# Fitting a minibinder to an Fe2OG dioxygenase domain

The surface this binder covers combines strands and loops, with aromatic and aliphatic side chains lying among charged and polar ones. It belongs to the target, an Fe2OG dioxygenase domain-containing protein. The binder is a 63-residue minibinder that meets it mainly through its first helix, the following loop and its third helix.

The target sequence is: MKQLIDVFNYHEDFMSIQEANELFEYLMGIKTLTSMLEIDTETGDSFTFNFGKMIFVDKELKEQNRFPKENWGKSLEWSKHIIPLKKRIEQHTNCEFKTCVCIFYPDGNSGVDYHADKIAFGDTSIIPAISLGEERPFKLRENKSRKEIGLFLKHGSLLIMGARCQDDFEHSLPEDASFKQPRISLTFRKVDE

The starting binder is: MDREEIVRVVERAIDKAKEGDQPVDIDEEEFEEIVQKALDAGVETPLEALEVFERFVRNRFLN

Every structure and every shift in binding described here is computed, not measured. Each round makes one or more changes to the running best and is compared with it.

## Round 1

Does changing binder Asp25 to Asn weaken binding? Yes, it is predicted to, so the starting design stays.

This loop residue still rests against target Glu70 but loses its backbone hydrogen bond there. Binder Pro23 and Pro46 also lose contacts, while the first helix gains some. Removing a negative charge beside a glutamate might seem helpful, and the side-chain swap does not obviously explain the loss, since Asn has the same backbone as Asp.

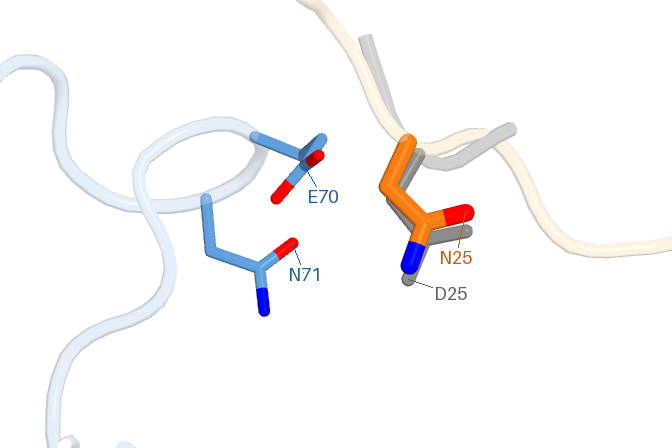
Binder Asp25 to Asn beside target Glu70 and Asn71, with the old side chain gray, the new one orange and the target's residues blue. These views use one predicted model apiece and draw its polar contacts as dashes; only those that persist from model to model count as bonds in the text.

## Round 2

What is the verdict on binder Asp25 to Asn together with Glu54 to Asn? Beneficial, by prediction, and both changes enter the running best.

This time Asn25 keeps the backbone bond to target Glu70 and adds a hydrogen bond to target Asn71. On the third helix, Asn54 still lies against target Phe47 and Phe49, but hydrogen-bonds to the side chain of target Asn50, where Glu54 reached the backbone. Binder Arg58 now bonds to Asn50 too. Since Asn25 alone fared worse, the gain appears to need Asn54, whose short, neutral amide may suit this partly aromatic site.

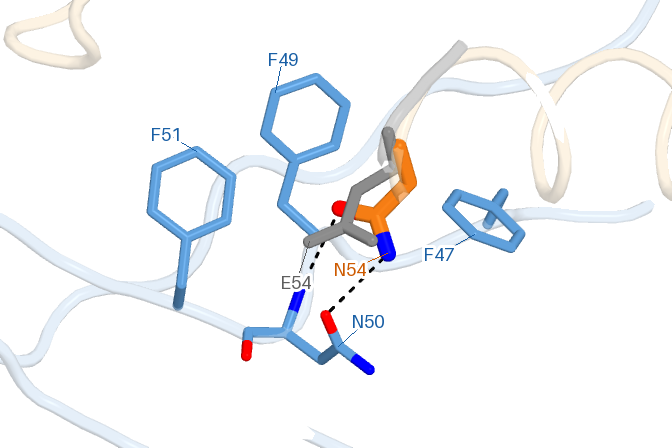
Binder Glu54 to Asn among target Phe47, Phe49, Asn50 and Phe51.

## Round 3

How should the variant with binder Ala17 to Leu rank against the running best? Far above it in predicted binding, and Leu17 is carried forward.

Ala17, on the first helix, only grazes target Leu37, whereas leucine reaches target Phe49. Nearby, binder Ala13 gains contact with Phe49, and binder Arg12 and Lys16 with target Ile39, although binder Gln22 and Pro23 give up some packing. The larger side chain probably fills a hydrophobic gap and seats the helix more closely.

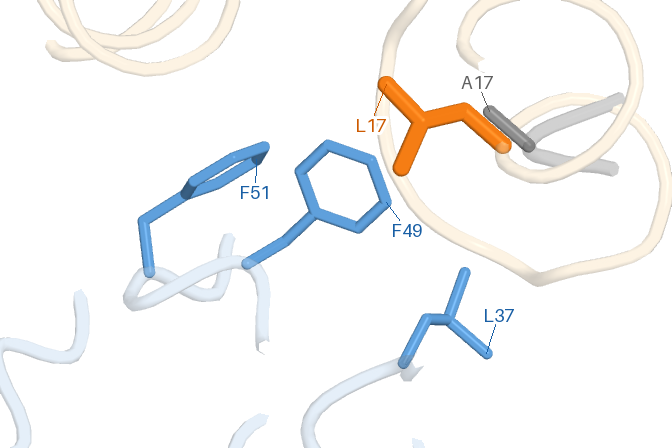
Binder Ala17 to Leu near target Leu37, Phe49 and Phe51.

## Round 4

What do binder Pro23 to Phe and Pro46 to Ala do to affinity? Predicted affinity falls sharply, and neither is kept.

In the running best, Pro23 in the loop sits against target Lys53 and Asn71, and Pro46 on the third helix against target Thr41 and Thr43. The variant cannot be placed reliably on the target, so its contacts are unknown. Proline restricts the backbone, and losing that stiffness may matter, but either change could be responsible.

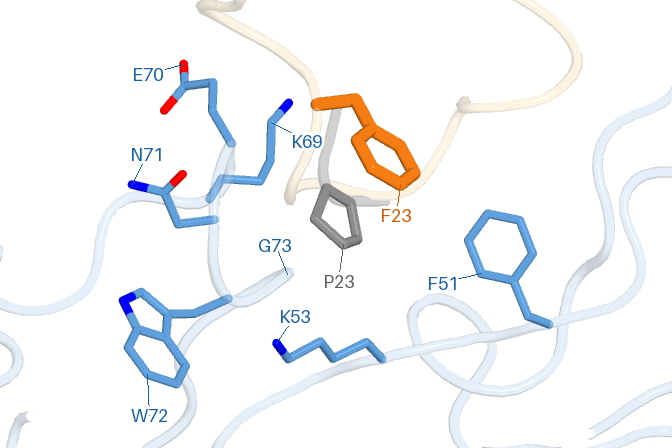
Binder Pro23 to Phe, with the variant laid onto the earlier design's pose, near target Phe51, Lys53, Glu70 and Asn71.

## Round 5

With binder Arg12 to Asn and Leu47 to Tyr, would the design lose its grip? No, its modelled grip stays about the same, and the running best stands.

On the first helix, Asn12 scarcely reaches target Ile39 and lacks the arginine's hydrogen bond to the backbone of target Asp40. On the third, Tyr47 keeps target Phe47, trading target Thr41 and Asp45 for Ser46. Binder Arg55 gains a salt bridge to target Asp113, while binder Asp21 loses one to target Lys69. These exchanges may cancel, or may each matter little.

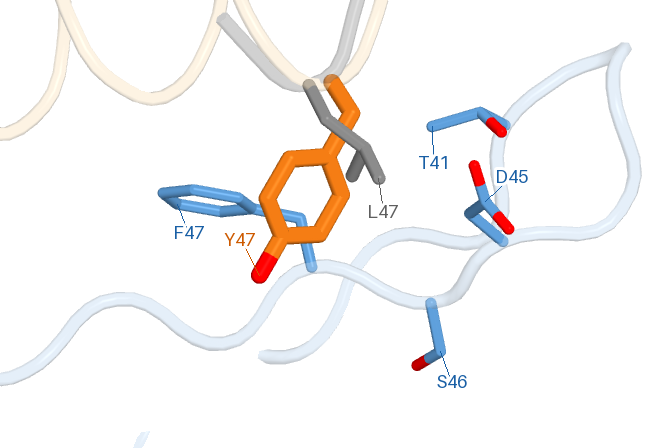
Binder Leu47 to Tyr beside target Thr41, Asp45, Ser46 and Phe47.

## Round 6

So if I change binder Ala13 to Gly, Gln22 to Leu and Leu47 to Val, does binding go down? No, it is predicted to go up, and all three join the running best.

Gly13 and Val47 are smaller than their predecessors and only brush the target, while binder Lys16 picks up target Phe49. In the loop, Leu22 gives up the glutamine's hydrogen bonds to the backbone of target Thr32 and Lys53, and lies against target Leu37 and Phe51. Extending the hydrophobic contact is a plausible source of the gain, but no variant separates these changes.

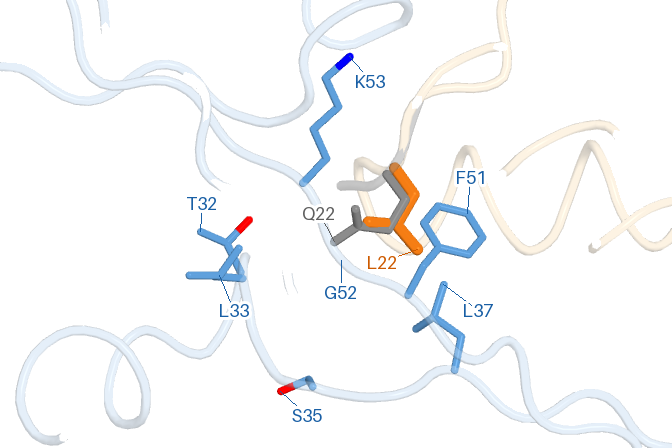
Binder Gln22 to Leu among target Thr32, Leu37, Phe51 and Lys53.

## Round 7

Do binder Glu51 to Ala and Asn63 to Gln weaken binding? No, predicted binding looks unaffected, and neither is adopted.

Ala51, on the third helix, still touches target Phe47, suggesting that this contact needs no carboxylate. At the chain's end, Gln63 lies against target His115 and hydrogen-bonds through its backbone to target Arg189, just as Asn63 does. Binder Leu62 loses touch with target Val112 at no evident cost.

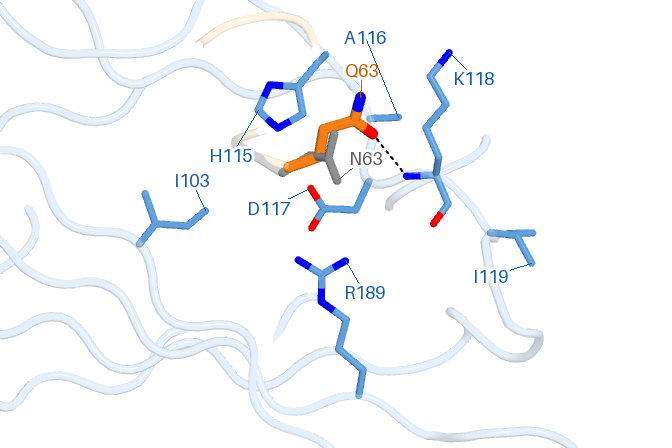
Binder Asn63 to Gln near target His115, Asp117 and Arg189.

## Round 8

And the verdict on binder Val24 to Ser with Asn63 to Gln? Neutral in the prediction, so the running best is unchanged.

Loop residue 24 meets target Glu70 backbone to backbone, which serine does as well as valine. Gln63 again keeps the asparagine's contacts. Target Lys69 exchanges its salt bridge with binder Asp21 for hydrogen bonds to the backbone of binder Leu17 and Gly20, so that bridge looks replaceable.

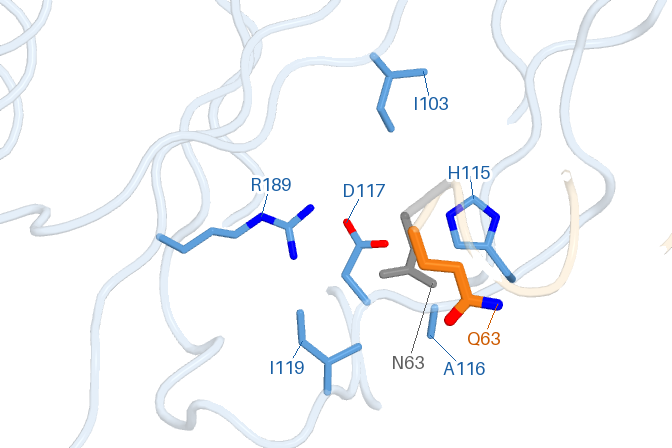
Binder Asn63 to Gln with target Ile103, His115 and Arg189.

## Round 9

Where should binder Pro23 to Ile plus Leu62 to Tyr rank against the running best? Far below it in predicted binding, and both are dropped.

Pro23 nestles against target Phe51, Lys53 and Asn71, but Ile23 merely skims target Lys69. Near the binder's end, Tyr62 keeps target Ile103 and Val112 and reaches His115, yet loses the leucine's hold on target Phe51 and Lys53. Both positions thus leave the same patch, which may explain the drop. Proline 23 has again been replaced in a variant that fares badly, though again not alone.

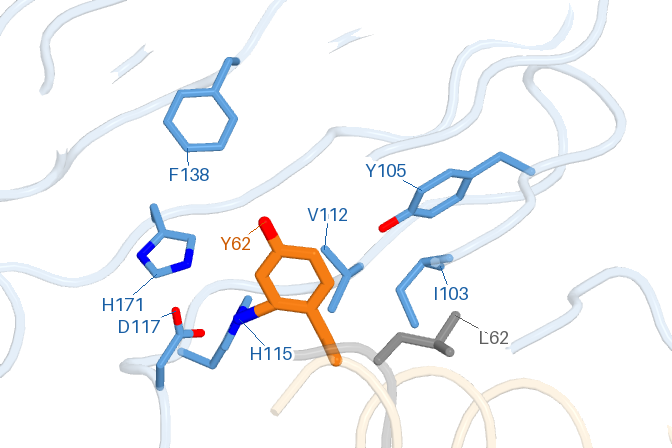
Binder Leu62 to Tyr among target Ile103, Tyr105, Val112 and His115.

## Round 10

What effect does binder Arg12 to Tyr have on affinity? None is discernible in the prediction, and Arg12 stays.

Tyrosine lies on target Ile39, as arginine does, and adds a hydrogen bond to the backbone of target Asp40. Binder Lys16 meanwhile loses target Phe49. The positive charge at position 12 appears dispensable.

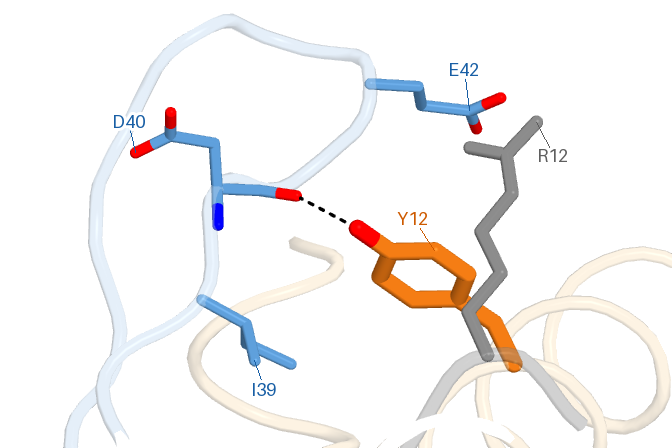
Binder Arg12 to Tyr beside target Ile39, Asp40 and Glu42.

## Round 11

If binder Asp21 to Leu and Arg58 to Gln were made, would the grip loosen? Yes, it is expected to loosen greatly, so neither is retained.

In the loop, Leu21 cannot form the salt bridge to target Lys69, and its neighbours' contacts shift. On the third helix, Gln58 still touches target Phe51 and bonds to the backbone of target Gly111. It adds a hydrogen bond to target Ser110, but loses the one to target Asn50 and the salt bridge to target Glu175. The Asp21 bridge vanished in rounds 5 and 8 without a net penalty, which casts suspicion on losing the long, charged Arg58, though Leu21 may do harm of its own.

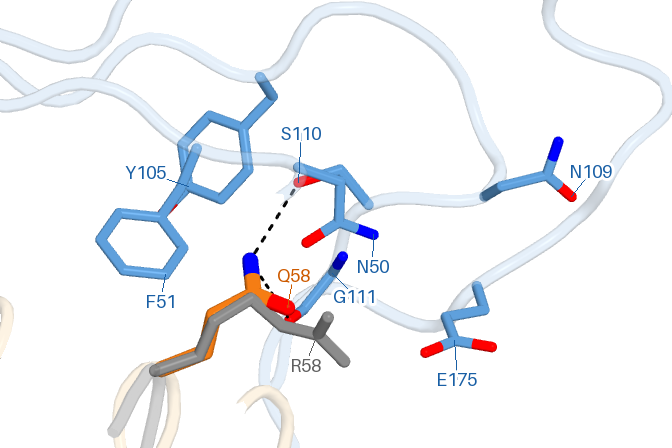
Binder Arg58 to Gln among target Asn50, Phe51, Ser110, Gly111 and Glu175.

## Round 12

If I combine binder Arg12 to Tyr with Val24 to Ser, does binding go down? No, it holds steady in the model, and the running best remains.

Tyr12 rests on target Ile39 and Asp40, bonding to the latter's backbone, while Ser24 preserves the backbone link to target Glu70. The salt bridge from binder Asp21 disappears again as binder Gly20 bonds to target Lys69. Each change has appeared in a neutral variant, and pairing them reveals no added benefit.

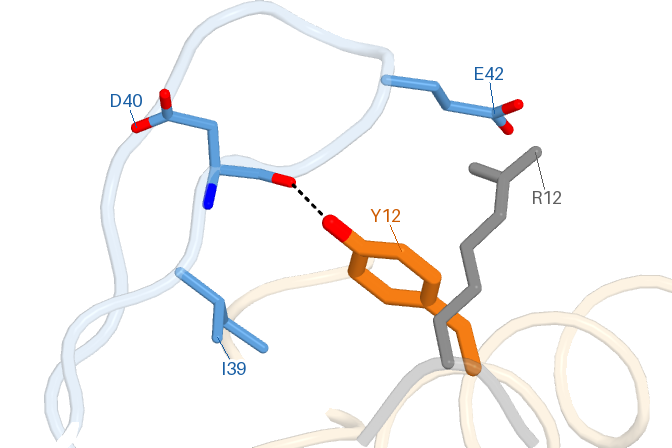
Binder Arg12 to Tyr with target Ile39, Asp40 and Glu42.

## Round 13

Does binder Arg12 to Tyr with Asp15 to Glu weaken binding? No, computed binding is about the same, and the pair is set aside.

Tyr12 repeats its contact with target Ile39 and its bond to the backbone of target Asp40. Position 15, also on the first helix, has no lasting contact with the target as either acid, so the extra length probably has nothing to act on.

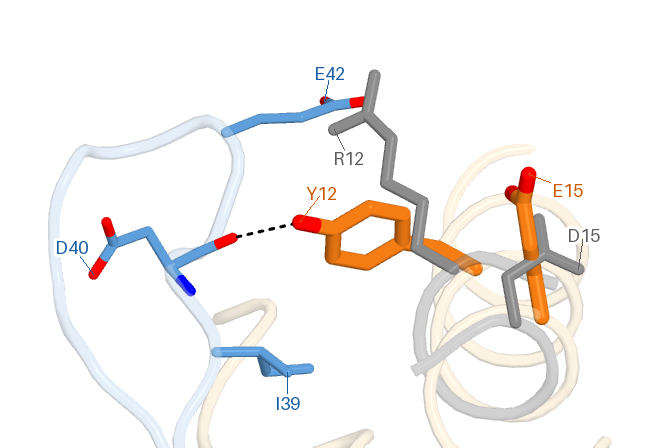
Binder Arg12 to Tyr and Asp15 to Glu, with target Ile39, Asp40 and Glu42.

## Round 14

What is the verdict on changing binder Asn25 back to Asp? Neutral, as predicted binding goes, and Asn25 stays.

Aspartate keeps the packing and backbone bond with target Glu70, losing only the hydrogen bond to target Asn71. That bond therefore seems to add little here, which further points to Asn54 as the useful change in round 2.

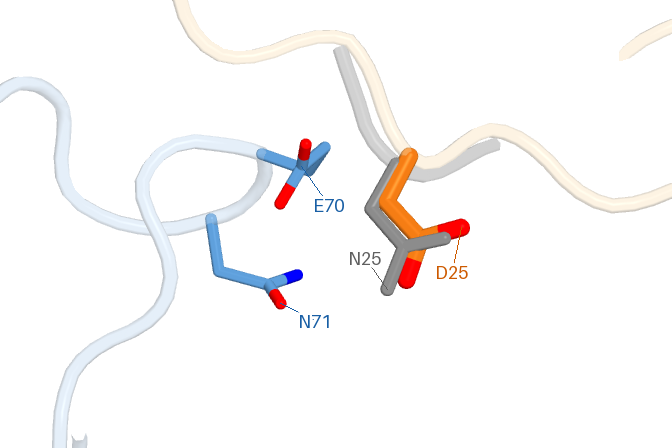
Binder Asn25 to Asp beside target Glu70 and Asn71.

## Round 15

How should binder Leu17 to Tyr, Val24 to Leu and Phe61 to Asp together rank against the running best? Far below it in modelled binding, and none is kept.

Tyr17 holds the leucine's contacts with target Phe49 and Phe51, but Leu24 loses the backbone bond to target Glu70. On the third helix, Asp61 gains a salt bridge to target Lys53 while giving up the phenylalanine's backbone bond to that residue and its packing on target Asn71. Binder Leu62 also comes away from Phe51 and Lys53. The new charge pair apparently cannot offset the losses, though the blame cannot be assigned to one change.

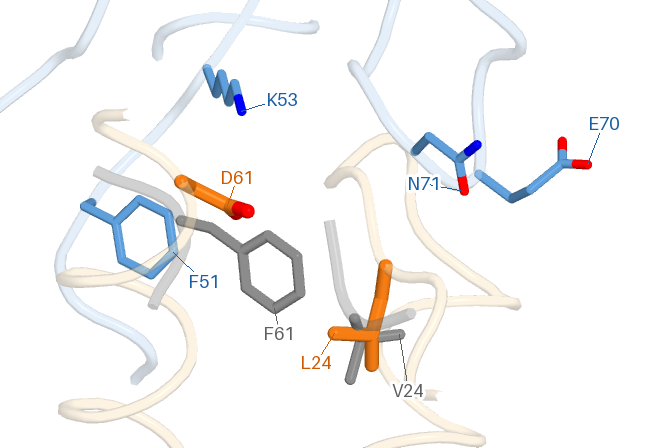
Binder Phe61 to Asp and Val24 to Leu near target Phe51, Lys53, Glu70 and Asn71.

## What this target wants from a binder

The best design overall comes from round 6. It carries Ala13 to Gly, Ala17 to Leu, Gln22 to Leu, Asp25 to Asn, Leu47 to Val and Glu54 to Asn. It is predicted to bind far better than the start, with a confidently modelled interface.

Its sequence is: MDREEIVRVVERGIDKLKEGDLPVNIDEEEFEEIVQKALDAGVETPVEALEVFNRFVRNRFLN

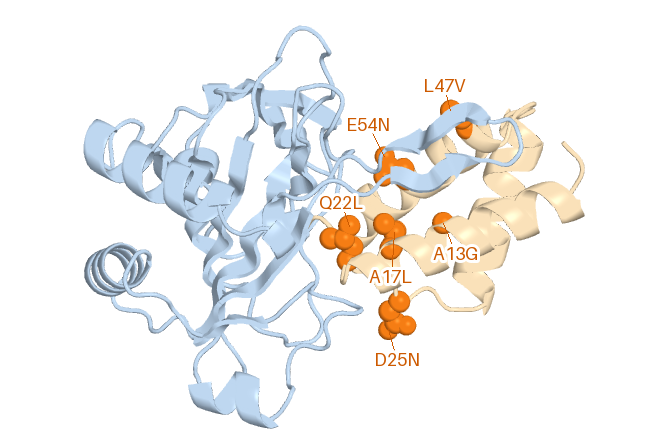
The whole final complex, with the target pale blue, the binder pale orange and the side chains that differ from the start as orange spheres.

Above all, the predictions favor hydrophobic cover for target Phe47, Phe49 and Phe51. Leucine at binder position 17 has the clearest support, joined by binder Leu22, Pro23, Leu50, Phe53, Val57 and Leu62. Around that patch they favor a short amide at binder position 54 for target Asn50, an arginine at 58 reaching target Glu175, and backbone pairing of binder residues 24 and 25 with target Glu70.

Binder positions 12, 15, 47, 51 and 63 tolerate the alternatives tried, as do serine at 24 and aspartate at 25 in the improved design. The predictions argue against disturbing binder Pro23, Arg58, Phe61 or Leu62, although each was changed only alongside other residues. They also discourage giving up close packing near target Phe51 and Lys53 for a bulkier ring or a new salt bridge.